# Reading the interface between a minibinder and NreC

The target is the oxygen regulatory protein NreC from Ignavibacteriota, possibly just one domain of it: MKTQTIKILVADDHTLFRQGIIKLLEEHKEYEVIAEAENGKDLIEKYFNHCPDIILTDIAMPELTGIQAVEEILKRDRNSKALFLSMYDTEEYVYQVLKSGGMGLVNKNILDEELIYAISKICNGEKYFGKNWTEANLSLLFQNFEEKFSEETKHSIDLNFREEQILQMIIDGYTSKEIADKMFLSKKTIDYYRSNLLRKFDIKTQIELVKCGIWYFSKRDSEGV

The starting design is a 63-residue, three-helix minibinder: GIEDVVSEVLDEFKKSKNKEIQKEFYEAVGEYERKLKKEGVSKEEIEKRIEIKIKKLLKKYKQ

In silico complex, binder last:
């Protein structure tokens, strides 16, 4: 009896990492990479053209993030399964993946048997966020973040047009120098805006700012239905 | 080709078990690739330059 392979779509804009994933998966005959994507819009197109069993996607991709792409895919195919890959695996990232409907998160720093284990778990309908995450503490994490962001919504984070422009460019991965050049401002002025945004969101790091920015624009668009 | 260089990198990652080395490779190559894309370099030329970058990093690491 011939077993059917698990068909995988890999989305990452880093050539070394994407090829590394493919090489690792090729060592396992039960897996087949049937398509590759380099950004979130390409991910959506390839998903519906190739109908994979599981998506492996980076979170931070140009044009459309992996989270945004998976959210769009799930609106059209509720059975889709996504495993996210990130250089960062903080609680905020775990929350964002859970909120998106993604089923897991694995650290990109290491391409090893943990990735293979995670794919197996997710293909069996289970979530995988690392050894320290159980269903119980994932549920608690999600609940705590929902309460936190609900309180922030009640207090209304009000950004002016310039602040929103800068925040969008930060999400898109532009440096302070690049933003300054595009807006005809000094780098020092952009760094001031970055600090101001951190204060308005009540956060401490630029990684948190990217996460909060993604949430901010997603929430604003949802409320504008 | 780039596939051969990637295989060599993965072999080094298995030997090293040093997570910092893996992070260094991914960060350095990823940043370089993003820079080239912003400059409008063609996809074909980007892959060629990335291959060269990876080979240089491997030489440095093996010394």
């Amino acid at each position: 009896m011939k077993t059917q392979t698990i068909k995988i779509l890999v989305a990452d804009d880093h050539t070394l990492f994407r090829q590394g994933i493919i090489k690792l998966l090729e060592e396992h005959k039960e897996y087949e990479v049937i398509a590759e994507a380099e950004n979130g819009k390409d991910l959506i197109e390839k998903y519906f053209n190739h109908c994979p069993d599981i998506i492996l996607t980076d979170i931070a991709m140009p044009e459309l993030t992996g989270i945004q792409a998976v959210e769009e895919i799930l609106k059209r195919d509720r059975n889709s399964k996504a495993l996210f890959l990130s250089m960062y695996d903080t609680e905020e990232y775990v929350y964002q993946v859970l909120k998106s409907g993604g089923m897991g998160l694995v650290n990109k720093n290491i391409l090893d048997e943990e990735l293979i284990y995670a794919i197996s778990k997710i293909c069996n309908g289970e979530k995988y966020f690392g050894k320290n995450w159980t269903e119980a503490n994932l549920s608690l994490l999600f609940q705590n973040f929902e309460e936190k962001f609900s309180e922030e919504t009640k207090h209304s984070i009000d950004l002016n047009f310039r602040e929103e422009q800068i925040l969008q460019m930060i999400i898109d991965g532009y440096t302070s120098k690049e933003i300054a050049d595009k807006m005809f401002l000094s780098k020092k002025t952009i760094d001031y805006y970055r600090s101001n945004l951190l204060r308005k969101f009540d956060i401490k790091t630029q990684i948190e700012l990217v996460k909060c920015g993604i949430w901010y624009f997603s929430k604003r668009d949802s409320e504008g239905v | 080709g780039i596939e051969d260089v990637v295989s060599e990198v993965l072999d080094e990652f298995k030997k090293s078990k040093n997570k910092e080395i893996q992070k260094e490779f991914y960060e350095a190559v990823g940043e370089y690739e993003r820079k080239l894309k912003k400059e409008g370099v063609s996809k074909e030329e980007i892959e060629k330059r990335i291959e060269i970058k990876i080979k240089k990093l491997l030489k440095k690491y093996k010394q």

The site centres on a target helix carrying Thr15, Leu16, Phe17 and Gln19, flanked by loops bearing Asp13, His14, Met87 and Asn109. Every structure and binding outcome here is computed, and none is measured. Edits are always to the binder, and each variant is built on and compared with the best design so far, initially the starting one.

## Helix 1 and the target's Asn109 loop

Once Val6 to Leu and Lys19 to Ser are made, the binder is predicted to grip the target more loosely. Leu6 keeps valine's contacts with target Leu16 and Gln19, and loop residue 19 still lies against target Ile110. However, the binder shifts and its Ile54 leaves target Leu16. The bulkier leucine may be responsible, but the edits are not tested separately, and both are dropped.

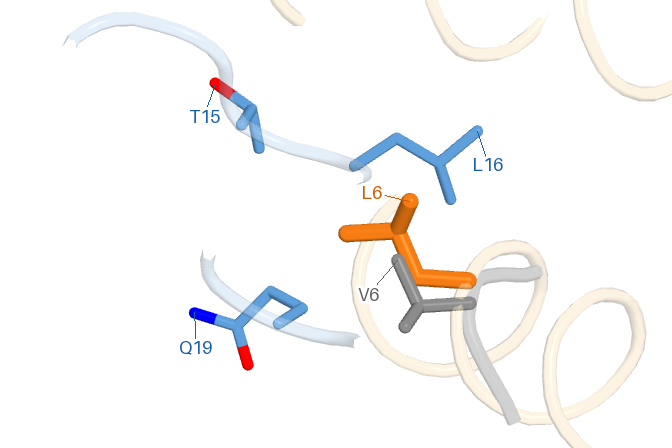
Val6 to Leu near target Thr15, Leu16 and Gln19, with the old binder laid onto the new pose (old side chain gray, new orange, target blue). The close-ups each come from a single predicted structure, whose polar contacts are dashed; the discussion ignores those that don't recur across predictions.

With Gln22 to Ala and Lys38 to Ala, both in helix 2, the computed binding verdict is steady. Ala22 rests on target Asn109, which glutamine only grazes, while Ala38 gives up lysine's contact with target Glu178. Neither long side chain seems essential, but the starting design stays.

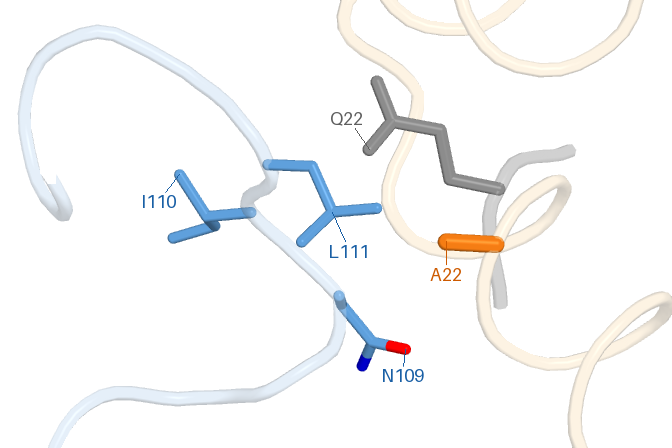
Gln22 to Ala beside target Asn109, Ile110 and Leu111.

## Along helix 2

For the variant with Glu33 to Ile and Lys38 to Arg, predicted affinity falls sharply. No reliable bound structure emerges, and the pair is discarded. Glu33 normally hydrogen-bonds to both the backbone and side chain of target Thr15. Isoleucine's hydrocarbon side chain can do neither, making it a likelier culprit than the conservative edit at 38.

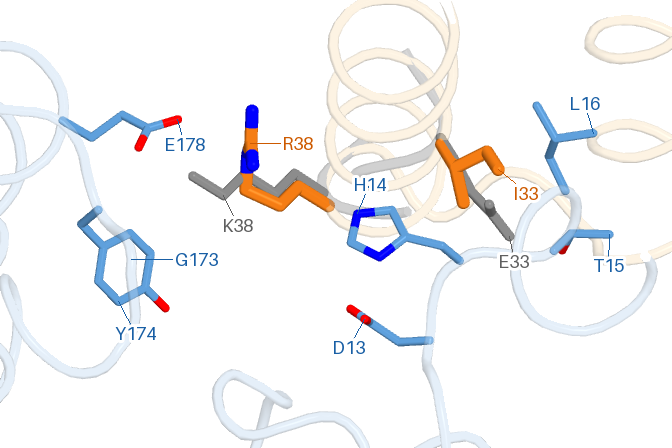
Glu33 to Ile and Lys38 to Arg, laid onto the earlier pose near target His14, Thr15 and Glu178.

The variant with Gln22 to Arg and Gly30 to Tyr shows reduced binding in the prediction and is not kept. Its placement is too uncertain to read contacts from. Gly30 just brushes target His14, so a tyrosine ring may lack room there.

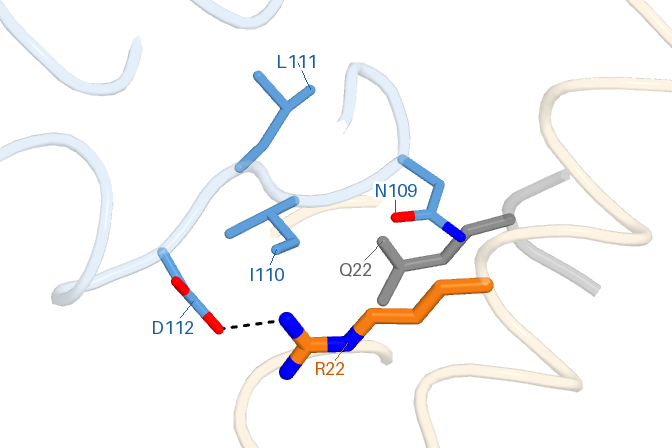
Gln22 to Arg near target Asn109, Ile110 and Asp112.

## Around target Thr15 and Leu16

Combining Ile2 to Phe with Gln22 to Arg is predicted to benefit binding. Where isoleucine hardly reaches target Thr15, the larger Phe2 in helix 1 covers both Thr15 and Gln19. Arg22 lies against target Asn109 and forms a salt bridge with Asp112. Binder Ile50 also gains contact with target Thr15. Either edit could supply the gain, and both carry forward in the new best design so far.

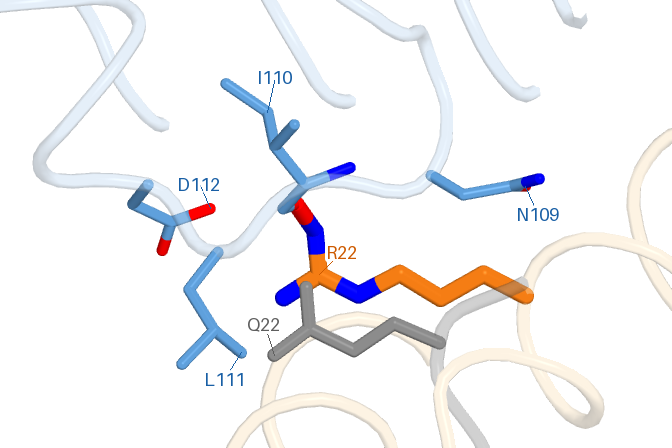
Gln22 to Arg with target Asn109, Leu111 and Asp112.

Once Lys23 to Tyr and Phe25 to Tyr are made, the expected grip is far looser. Beforehand, these helix 2 residues touch the target's Met87 and Asn109, and its Leu16, respectively. Afterwards the binder cannot be placed with confidence. A rigid ring at 23 or a hydroxyl beside the greasy leucine might be to blame, and neither is kept.

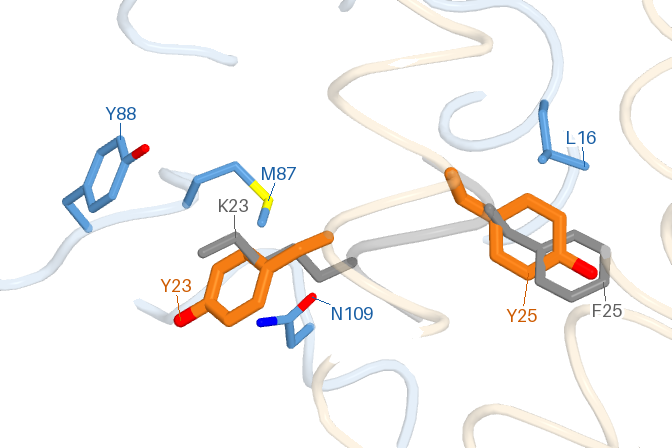
Lys23 to Tyr and Phe25 to Tyr near target Leu16, Met87 and Asn109.

With Glu3 to Asp and Val29 to Leu, the computed verdict is worse binding. Asp3, one carbon shorter, loses helix 1's salt bridge to target Lys23. Leu29 touches target Leu16 as valine does, while binder Arg22 loses its salt bridge and Ile50 its contact. Too little reach at 3 or too much bulk at 29 could explain this, and both edits are dropped.

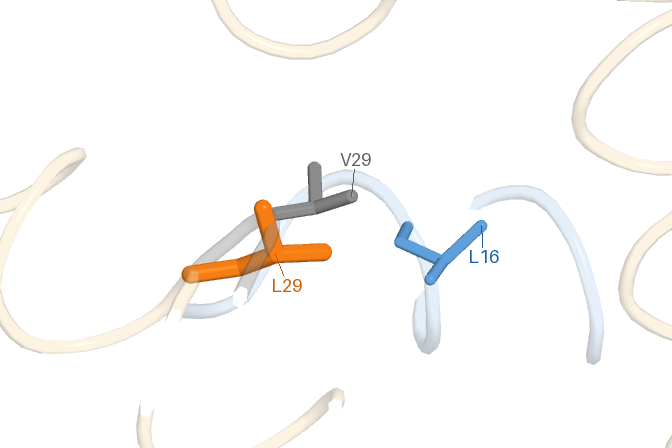
Val29 to Leu beside target Leu16.

For Phe2 to Asn with Ile50 to Phe, modelled affinity falls steeply. There is no trustworthy pose, and the variant is set aside. Both original residues lie on target Thr15, reaching it from helices 1 and 3. Asparagine plausibly removes nonpolar cover, while phenylalanine at 50 may crowd the spot.

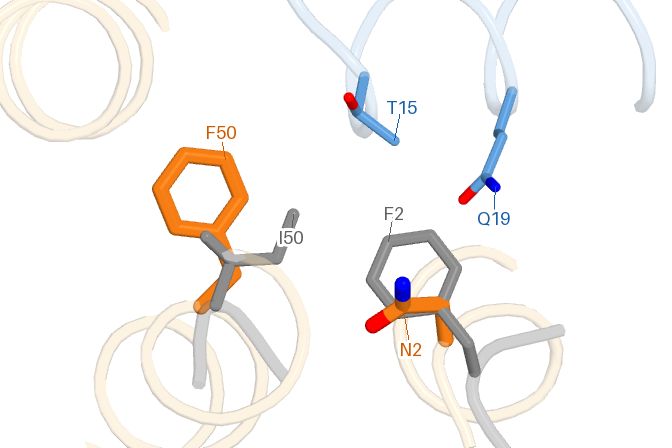
Phe2 to Asn and Ile50 to Phe near target Thr15 and Gln19.

## The flanking loops

The Lys38 to Ala variant shows essentially unchanged predicted binding and is not adopted. In this background, neither side chain holds a steady target contact. Binder Arg22 also loses its salt bridge to target Asp112 at no evident cost, suggesting that this bridge is dispensable.

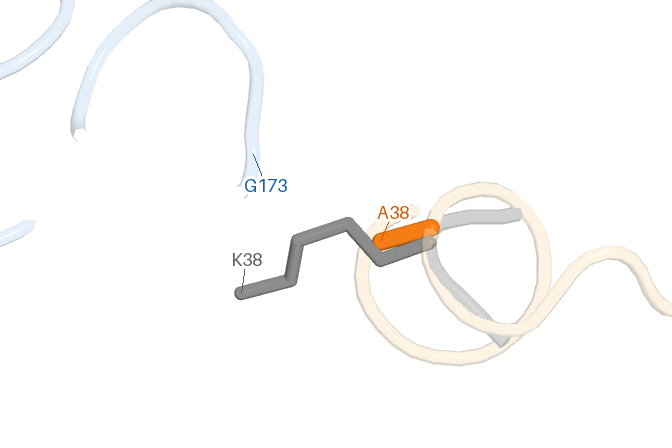
Lys38 to Ala near target Gly173, with the old binder laid onto the new pose.

Phe13 to Leu with Arg34 to Lys is predicted to be highly detrimental. No dependable complex results, so the cause is unclear, and neither edit stays. Arg34 forms a salt bridge with target Asp13, and lysine keeps the charge with a different geometry. Phe13 has no steady target contact, but shrinking it might disturb the binder's own packing.

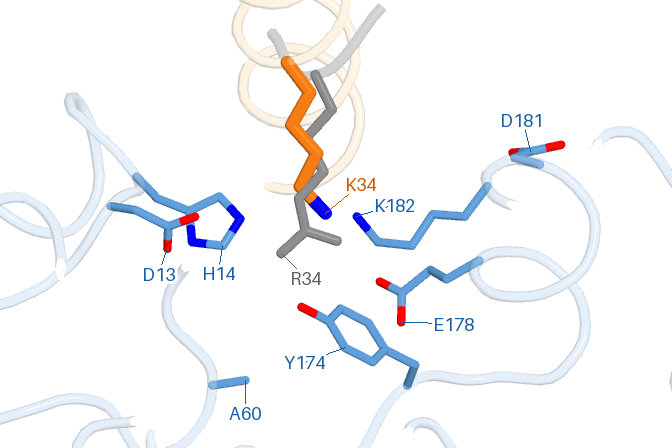
Arg34 to Lys near target Asp13, His14 and Glu178.

Once Arg22 to Lys and Phe25 to Leu are made, the binder is expected to hold on more loosely. Lys22 loses the bridge to target Asp112 and only skims Asn109, while Leu25 scarcely reaches target Leu16, where the ring sits before the edit. Both replacements may simply be too small, and both are dropped.

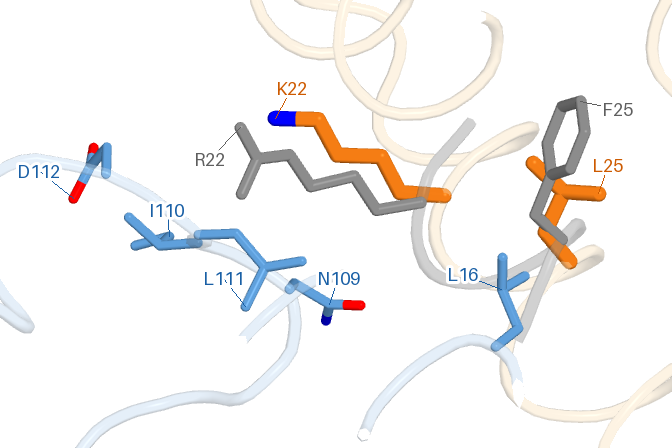
Arg22 to Lys and Phe25 to Leu near target Leu16, Asn109 and Asp112.

With Phe13 to Trp and Glu27 to Gln, the modelled verdict is weaker binding. Trp13 newly reaches target Leu16 and Leu111. Gln27 trades glutamate's glancing contact with target Met87 for hydrogen bonds to target Asp172 and Tyr174. Meanwhile, binder Phe2 leaves target Gln19 and binder Leu10 leaves target Gly20. The new contacts seem not to repay the disturbed ones, and the pair is discarded.

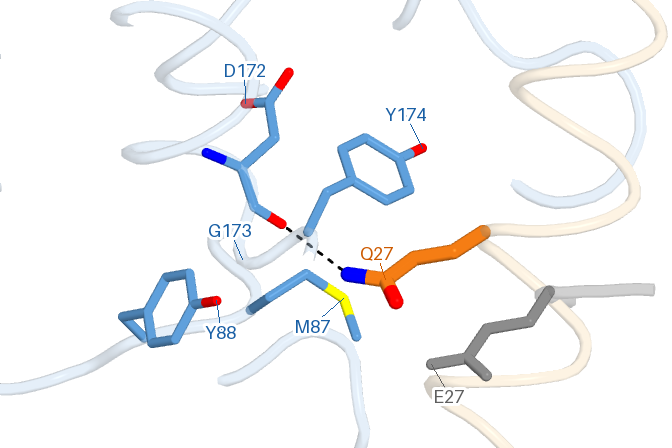
Glu27 to Gln near target Met87, Asp172 and Tyr174.

## Around target His14

For Glu33 to Thr alone, predicted affinity drops a long way. The binder has no convincing placement, so glutamate stays. Threonine can hydrogen-bond, but it is short and uncharged, and probably cannot reproduce glutamate's double hold on target Thr15. This also fits the isoleucine result.

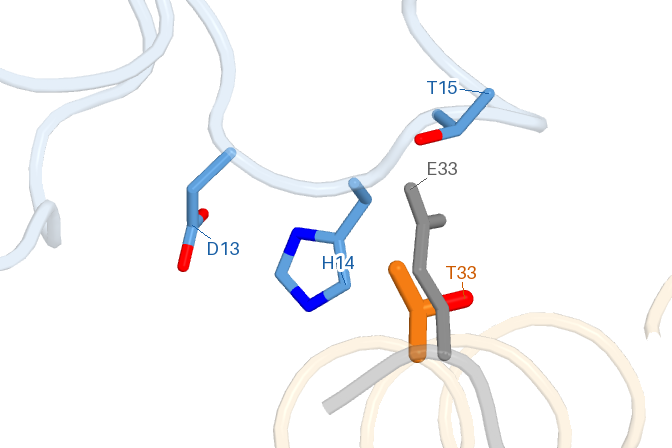
Glu33 to Thr beside target Asp13, His14 and Thr15.

The variant with Arg22 to Thr and Arg34 to Asn shows about the same computed binding and is not carried forward. Thr22 loses the bridge to target Asp112 and most contact with Asn109. Asn34 exchanges the salt bridge to target Asp13 for a hydrogen bond and packing with His14. A loss at 22 may be cancelling a gain at 34.

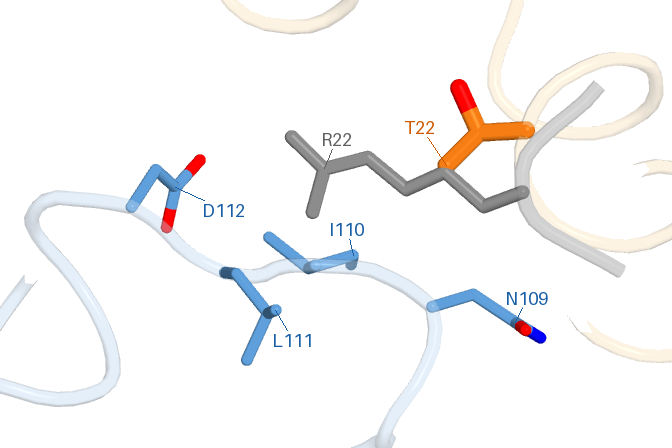
Arg22 to Thr near target Asn109 and Asp112.

Arg34 to Asp on its own is predicted to be strongly beneficial, giving a new best design so far. Like asparagine, Asp34 hydrogen-bonds to target His14 and nestles against it. The gain comes despite replacing the salt bridge to target Asp13 with two nearby negative charges. A short hydrogen-bond acceptor apparently suits His14, although the contacts do not fully explain so large an effect.

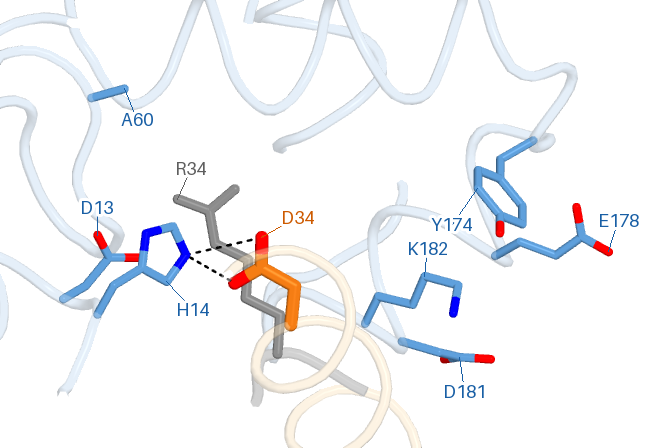
Arg34 to Asp near target Asp13, His14 and Glu178.

Once Gly30 to Phe and Ile52 to Val are made, the predicted grip is far looser. Where glycine only grazes target His14, Phe30 contacts His14, Phe17, Met87 and Lys108, while binder Val6 leaves target Lys23. Position 52, in helix 3, has no steady target contact either way. The added contacts do not explain the loss, though crowding at 30 would also fit the tyrosine variant. Both edits are dropped.

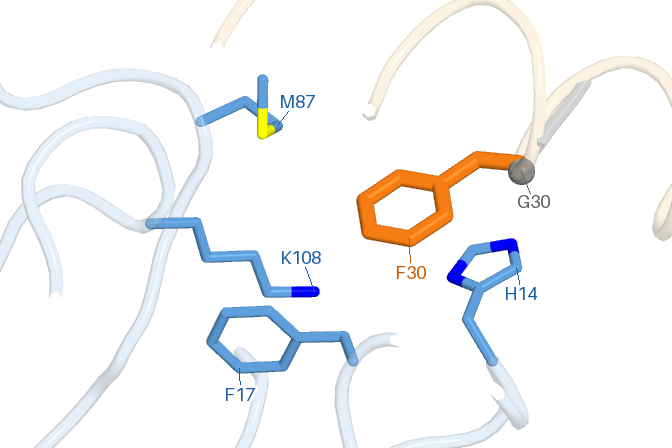
Gly30 to Phe among target His14, Phe17, Met87 and Lys108, with the old binder laid onto the new pose.

## The whole interface

The best design overall carries Ile2 to Phe, Gln22 to Arg and Arg34 to Asp: GFEDVVSEVLDEFKKSKNKEIRKEFYEAVGEYEDKLKKEGVSKEEIEKRIEIKIKKLLKKYKQ

It is predicted to bind far better than the starting design, with a confidently modelled interface.

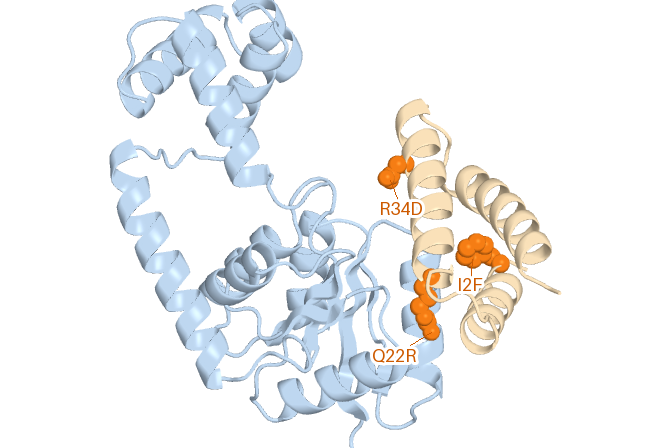
The final complex, with the target pale blue, the binder pale orange and the changed side chains as orange spheres.

The predictions favor nonpolar cover for the target helix. Binder Val9, Tyr26, Val29 and Ile54 surround target Leu16, while binder Phe2 and Ile50 cover target Thr15. Phe2 helps in combination with Arg22, though their separate shares are unknown.

The clearest preferences come from single edits: a long carboxylate at binder position 33 for target Thr15, and a short one at 34 for target His14. Lys38 appears dispensable.

The predictions argue against replacing Glu33. More tentatively, because these edits come in pairs, they also disfavor aromatic rings at 30, leucine at 6 or 29, and replacing Phe13 or Phe25. On this target, side chains of suitable length seem to matter more than extra contacts or simple charge pairing.